# Fitting a helical minibinder to ribosomal protein uL23

The surface we are looking at runs across the strands of our target and out onto the helices and loops beside them, mixing hydrophobic side chains with charged groups and exposed backbone. It belongs to uL23, a protein of the large ribosomal subunit, here from Pseudomonadota.

Here is the target: MSVKPELYDVIRRPIITEKSTMASEHNAVVFEVAIDANKPQIKEAVEALFNVKVKAVNTVVSKGKVKRFRGKVGKRKDTKKAYVTLQEGNAIDVATGL

And here is our starting binder, 88 residues long: SEELARRLARKLREFFYEAVEAIEESLKLASYVKQTMRFIALALYRIRKSEDARELIRETIEAFKRLEEKYGGFKDIVELFERVLNAQ

Backbone model:
Amino acid sequence: MSVKPELYDVIRRPIITEKSTMASEHNAVVFEVAIDANKPQIKEAVEALFNVKVKAVNTVVSKGKVKRFRGKVGKRKDTKKAYVTLQEGNAIDVATGL
Amino acid sequence: SEELARRLARKLREFFYEAVEAIEESLKLASYVKQTMRFIALALYRIRKSEDARELIRETIEAFKRLEEKYGGFKDIVELFERVLNAQ
Repeated sequence: MSVKPELYDVIRRPIITEKSTMASEHNAVVFEVAIDANKPQIKEAVEALFNVKVKAVNTVVSKGKVKRFRGKVGKRKDTKKAYVTLQEGNAIDVATGL
Repeated sequence: SEELARRLARKLREFFYEAVEAIEESLKLASYVKQTMRFIALALYRIRKSEDARELIRETIEAFKRLEEKYGGFKDIVELFERVLNAQ
């Protein structure tokens, strides 16, 4: 059990694009997450931050471009996306709890 | 707990901005944005007594009322956030 401040930094921002609309058809939301976060950490963070039940987490790392081959240290700004699939009923729980 | 609520509200405000901007760019995103807003509502419900959370809830209601007037189809989000604002 971990309600640590670090969990709030695991989930960075939502990814809201036309490609991510395919995720919504499968009851999933796409987030950019900390590059060093693993699936259990992402699940824990989403469940703790949003009070939801997570069915599955799938992650993808996008490699950052190297700016120059030689002459300057390239900044590697990799990003990690998480496709977080929810268990059914979370929206109903909010409506019922009100 | 007050620090928790402040940190969460700050993050949720950034999510709210991303969501509204996405709708303004393309209504094709509306269904997915609503899913994002439901996540925001669930989180705001947890911290609903916080002044920061209540301010964001009100701002969200106003923004989505404007979207409802302009495009239609956002009344469900308005009603959801009104319920969160008025919850015990």

Every structure and every effect on binding that follows comes from computation rather than experiment. In each round, a script makes one mutation in the working design, the best binder so far, and we compare the two.

## 1. Alanine 43 to tyrosine

We begin in the binder's second helix, where changing alanine 43 to tyrosine is predicted to impair binding. Ala43 rests against the target's Phe50, and tyrosine reaches Leu49 as well. But contacts shift elsewhere, and the binder's Arg7 and Lys11 lose hydrogen bonds to the target's backbone. Perhaps the large ring nudges the binder out of position. We keep alanine.

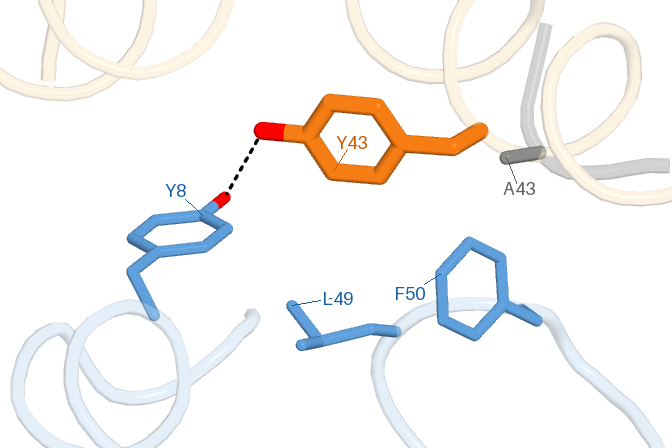
Alanine 43 to tyrosine, with the old side chain in gray, the new one in orange, and the target's Tyr8, Leu49 and Phe50 in blue. Only one of the repeated predictions is pictured each time, with dashes for its possible hydrogen bonds; the discussion ignores those that don't recur across predictions.

## 2. Phenylalanine 15 to serine

Over in the first helix, phenylalanine 15 to serine ranks worse. The ring lies among the target's Arg13, Pro14, Phe31 and Phe50, while serine touches only Pro14. A small polar group probably leaves this largely hydrophobic patch poorly covered, and the mutation is dropped.

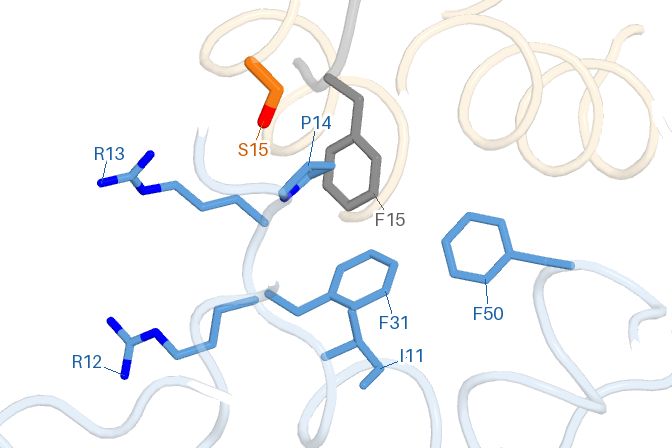
Phenylalanine 15 to serine, beside the target's Arg13, Pro14, Phe31 and Phe50.

## 3. Phenylalanine 15 to valine

At the same position, phenylalanine 15 to valine ranks lower than the working design. The model cannot place this variant reliably, so we have no new contacts to read. Valine is hydrophobic but short, which suggests that the ring's size or shape matters too. Phe15 stays.

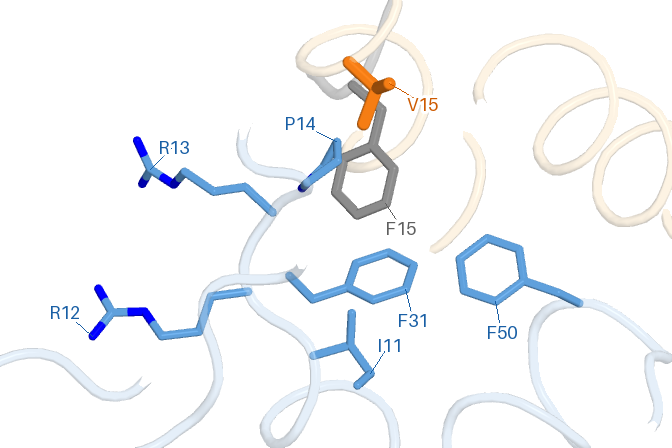
Phenylalanine 15 to valine, with the target's Ile11 through Pro14, Phe31 and Phe50.

## 4. Leucine 42 to methionine

In the second helix, leucine 42 to methionine leaves the ranking about where it was. Leucine touches the target's Val94, and the longer, more flexible methionine adds Val52 and Ala91, while the binder's Arg7 loses its hydrogen bond to the target's backbone. Either side chain seems to suit this nonpolar spot, and we stay with leucine.

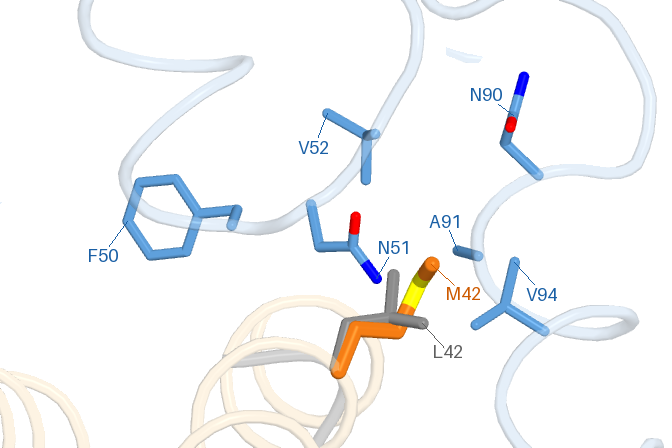
Leucine 42 to methionine, near the target's Val52, Ala91 and Val94.

## 5. Glutamate 18 to isoleucine

Back in the first helix, glutamate 18 to isoleucine is predicted to improve binding. The binder's glutamate forms a salt bridge with the target's Arg13 and touches Pro14. Isoleucine gives up the salt bridge, but lies against both residues and extends to Ile16.

Around it, the binder's Leu8 meets the target's Tyr8, the binder's Val33 meets Ile16, and Phe15 trades the target's Phe50 for Arg12. Covering this stretch with a hydrophobic side chain appears to be worth more than the charge pair. Ile18 enters the working design.

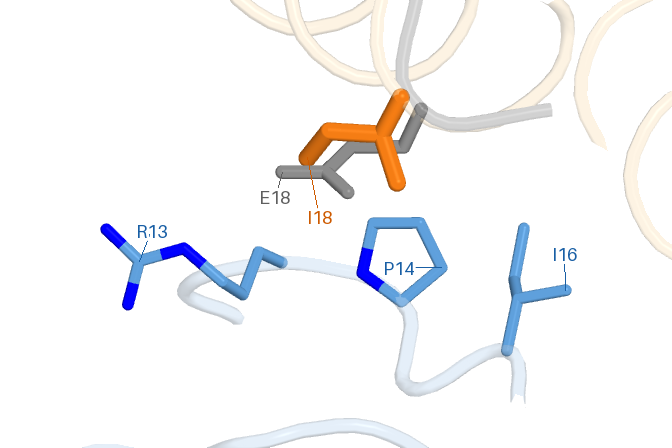
Glutamate 18 to isoleucine, facing the target's Arg13, Pro14 and Ile16.

## 6. Leucine 80 to isoleucine

Out in the fourth helix, leucine 80 to isoleucine ranks about the same. Leucine only grazes the target's Val94, Ala95 and Leu98. Isoleucine settles against Val94, and the binder's Leu42 picks up the target's Ile92. The closer fit brings no clear predicted gain, so Leu80 remains.

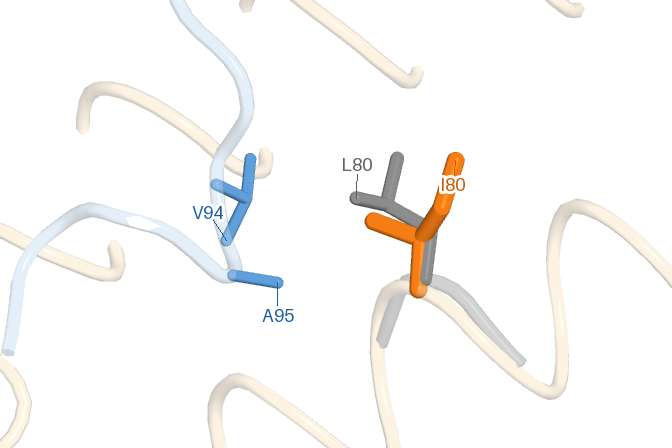
Leucine 80 to isoleucine, next to the target's Val94 and Ala95.

## 7. Arginine 46 to isoleucine

Changing arginine 46 to isoleucine, in the second helix, has little predicted effect on binding. Arginine donates a hydrogen bond to the backbone of the target's Ala48 and leans on Asn51, whereas isoleucine merely brushes those residues and Leu49. The hydrogen bond may be worth little, as is common when water can take its place. We retain arginine.

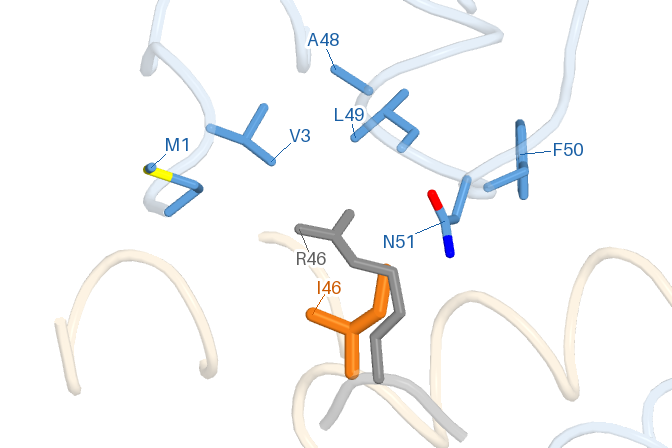
Arginine 46 to isoleucine, alongside the target's Ala48, Leu49 and Asn51.

## 8. Phenylalanine 39 to tryptophan

On the same helix, phenylalanine 39 to tryptophan comes out roughly level with the working design. Phe39 sits in a hydrophobic pocket formed by the target's Val29, Phe31, Phe50 and Leu86. Tryptophan keeps all of these and adds Val46 and Val84.

Meanwhile, the binder's Arg7 loses a salt bridge to the target's Asp9, and its Leu8 leaves the target's Tyr8. Gains in the pocket may be offset along the first helix. Tryptophan is not carried forward.

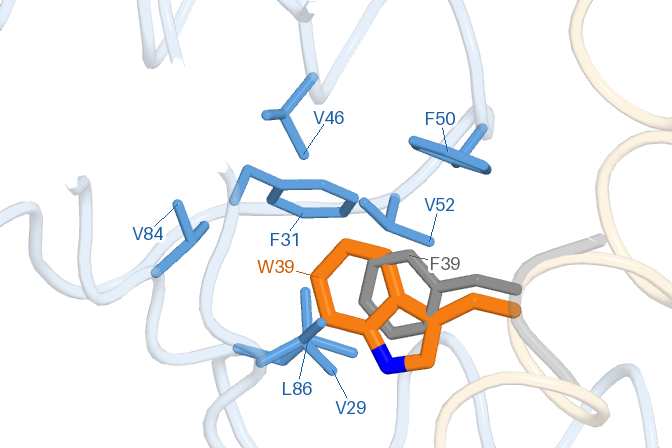
Phenylalanine 39 to tryptophan, among the target's Val29, Phe31, Val46, Phe50, Val84 and Leu86.

## 9. Alanine 22 to leucine

In the first helix, alanine 22 to leucine makes the design far less likely to bind, by the model. Both side chains touch the target's Ile16, so the added bulk finds no new partner, and the binder's Ile18 loses its own contact with Ile16. Polar contacts also rearrange, with a salt bridge lost at the binder's Arg7 and another gained at its Lys28.

Crowding is a plausible cause, although the contacts alone do not explain so large a drop. Alanine stays.

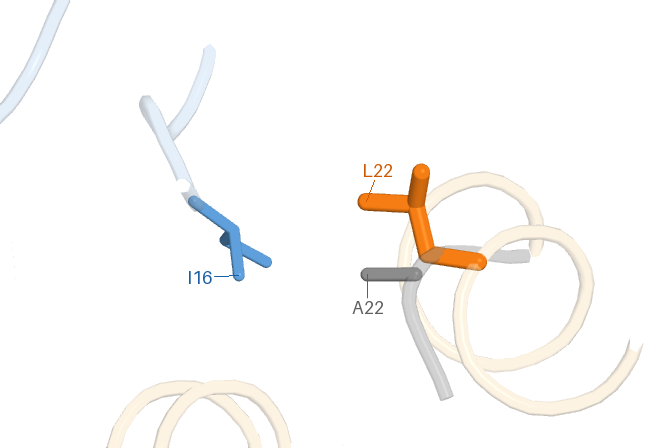
Alanine 22 to leucine, opposite the target's Ile16.

## 10. Arginine 46 to threonine

We return to the second helix with arginine 46 to threonine, and the ranking hardly moves. Arginine's contacts with the target's Ala48 and Asn51 disappear, and threonine makes no lasting ones of its own. Taken with the isoleucine result, this suggests that the position contributes little. The working design is unchanged.

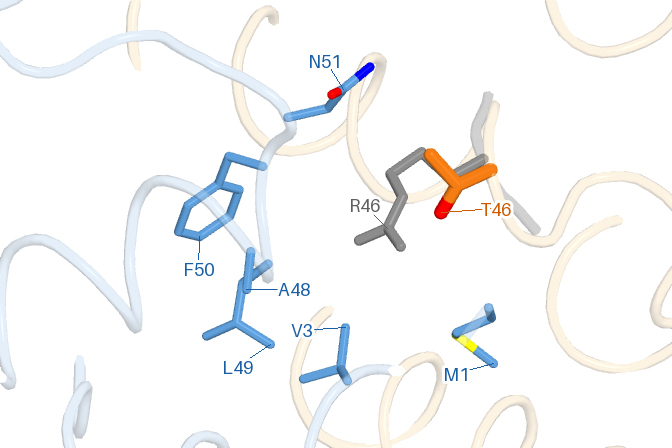
Arginine 46 to threonine, with the target's Ala48 through Asn51.

## 11. Isoleucine 18 to leucine

In the first helix, isoleucine 18 to leucine is predicted to leave binding much as it is. Where isoleucine spans the target's Arg13, Pro14 and Ile16, leucine holds only Pro14. So the advantage over glutamate may come more from hydrophobic character than from those exact contacts. We continue with Ile18.

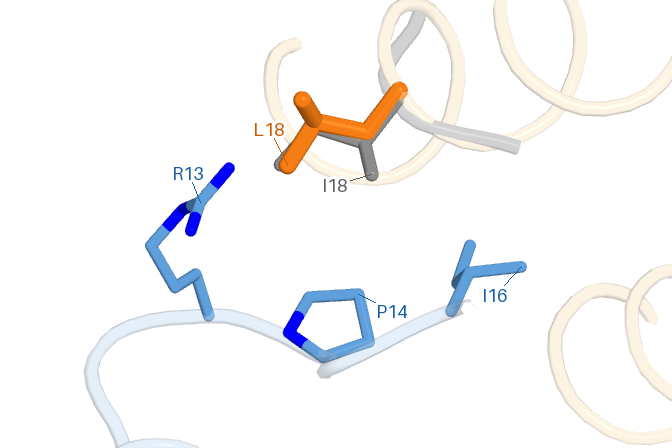
Isoleucine 18 to leucine, beside the target's Arg13, Pro14 and Ile16.

## 12. Leucine 8 to methionine

Earlier in that helix, leucine 8 to methionine ranks about even with the working design. Both residues lie against the target's Tyr8. Methionine also reaches Leu49, while the binder's Arg46 slips off the target's Asn51. Leucine seems to cover the tyrosine well enough already, and it stays.

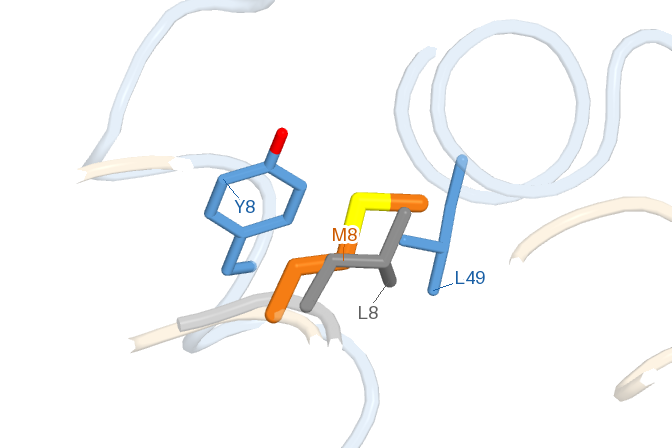
Leucine 8 to methionine, near the target's Tyr8 and Leu49.

## 13. Leucine 29 to asparagine

In the second helix, leucine 29 to asparagine is predicted to impair binding. Leucine stretches along the target's Ile16, Thr17 and Glu18, where a loop runs into a helix. Asparagine keeps only Ile16, and the binder's Ile18 loses touch with that residue. Asparagine is close to leucine in size, so its polarity is the likely problem. We keep Leu29.

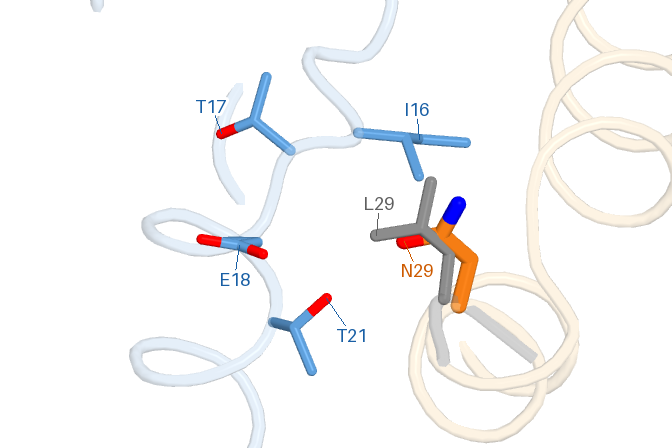
Leucine 29 to asparagine, by the target's Ile16, Thr17, Glu18 and Thr21.

## 14. Phenylalanine 39 to leucine

Further along that helix, phenylalanine 39 to leucine ranks higher. Leucine holds on to the target's Val29 and Phe50 but gives up Phe31 and Leu86. Its neighbors gain, however: the binder's Phe15 recovers the target's Phe50, and Leu42 reaches the target's Ala95.

A smaller hydrophobic residue may let the surrounding interface settle more comfortably. Remember that tryptophan touches more of this pocket without ranking better, so one residue's contacts can be a poor guide to the whole fit. Leu39 joins Ile18 in the working design.

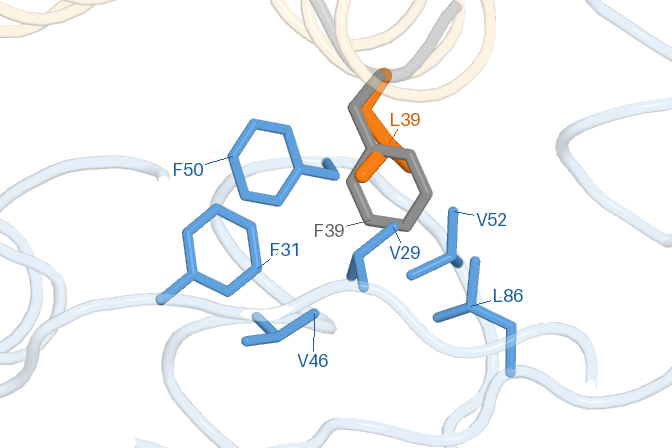
Phenylalanine 39 to leucine, among the target's Val29, Phe31, Phe50 and Leu86.

## 15. Leucine 39 to alanine

At the same position, leucine 39 to alanine ranks far worse. Alanine still touches the target's Phe50 but cannot reach Val29, and the binder's Leu8 and Leu42 lose the target's Tyr8 and Ala95, respectively. A lone methyl group probably leaves a cavity that leucine and both aromatic residues can fill. Leu39 is retained.

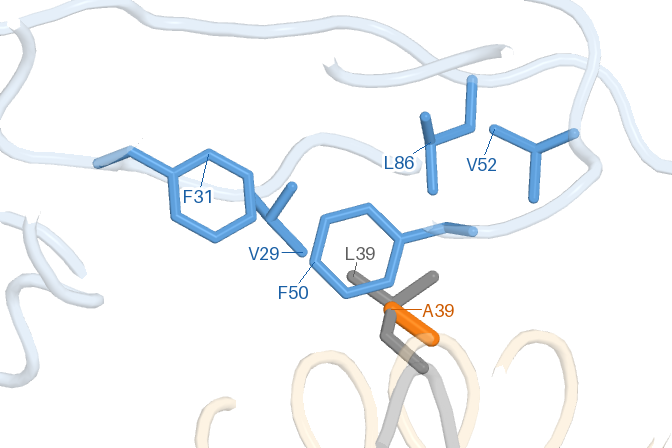
Leucine 39 to alanine, with the target's Val29, Phe31, Phe50, Val52 and Leu86.

## 16. Glutamine 35 to isoleucine

One helical turn away, glutamine 35 to isoleucine makes the design more likely to bind, by the model. In the working design, glutamine only skims the target's Asn27 and Ile92, and isoleucine is just as lightly engaged with Ser24 and Val29. Such faint contacts do not explain the gain, though a nonpolar neighbor may suit Val29. We carry Ile35 forward.

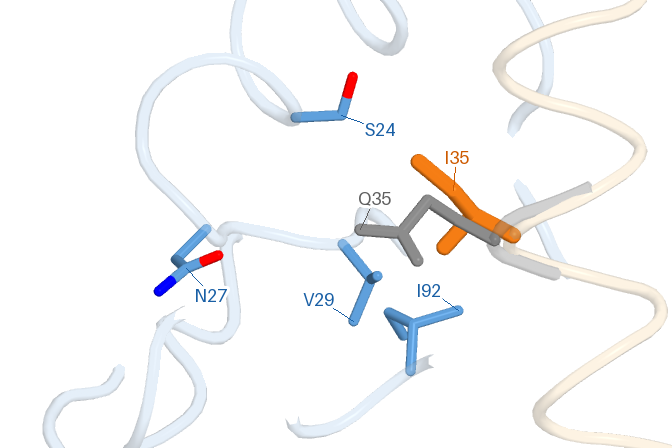
Glutamine 35 to isoleucine, near the target's Ser24, Asn27, Val29 and Ile92.

## 17. Leucine 42 to phenylalanine

Still in the second helix, leucine 42 to phenylalanine ranks lower. Leucine rests on the target's Val94 and Ala95. The ring leaves both for Phe50, Val52 and Ile92, and the binder's Leu80 also loses Ala95. Since flexible methionine is tolerated here in an earlier design, the trouble may be the ring's rigid bulk. Leucine stays.

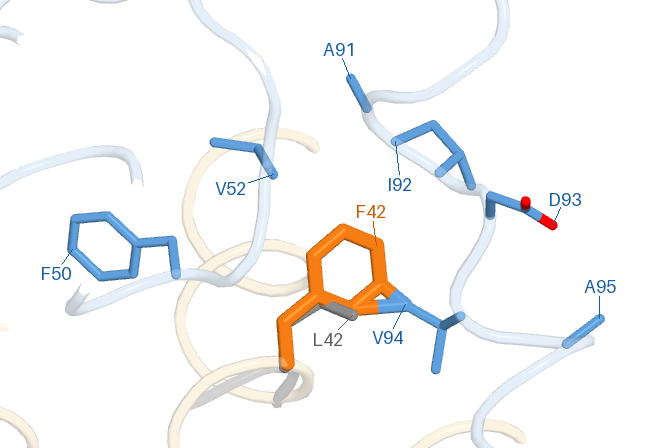
Leucine 42 to phenylalanine, amid the target's Phe50, Val52, Ile92, Val94 and Ala95.

## 18. Leucine 8 to isoleucine

In the first helix, leucine 8 to isoleucine makes no appreciable difference to the ranking. Either isomer touches the target's Tyr8. The binder gains contacts at Ala43 and Leu80 and loses others at Leu4 and Arg7, changes that may roughly cancel. We keep Leu8.

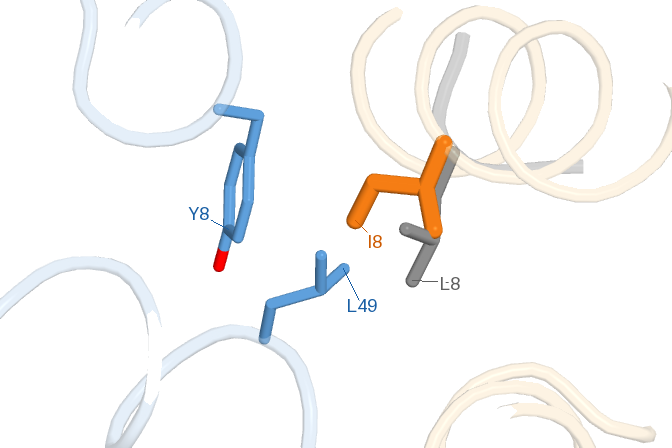
Leucine 8 to isoleucine, beside the target's Tyr8 and Leu49.

## What uL23 wants from a binder

Our best design carries glutamate 18 to isoleucine, glutamine 35 to isoleucine and phenylalanine 39 to leucine. It ranks far better than the start, and its interface is predicted with confidence.

Here is its sequence: SEELARRLARKLREFFYIAVEAIEESLKLASYVKITMRLIALALYRIRKSEDARELIRETIEAFKRLEEKYGGFKDIVELFERVLNAQ

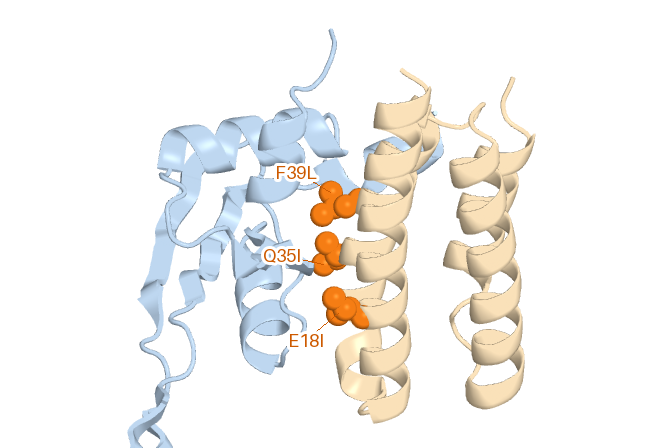
The whole final complex, with the target in pale blue, the binder in pale orange, and the side chains that differ from the start as orange spheres.

The predictions favor a hydrophobic face on the binder's first two helices, with each side chain sized to its place. They favor phenylalanine at 15 over the target's Pro14 and Phe50, isoleucine or leucine at 18 beside Pro14, and leucine at 29 along Ile16 and Thr17. Near the target's Val29, they prefer isoleucine to glutamine at 35, and leucine to either an aromatic ring or alanine at 39. Position 42 takes leucine or methionine against the target's Val94.

The binder's Lys11 and Tyr32 make modelled hydrogen bonds to the target's backbone, but no round tests their worth. Positions 8 and 80 accept the similar hydrophobic residues tried, and position 46 can lose its contacts at little predicted cost.

What the predictions tell us to avoid is extra bulk at 43 and especially at 22, an aromatic ring at 42, a polar replacement at 29, and a small side chain at 15 or, above all, at 39.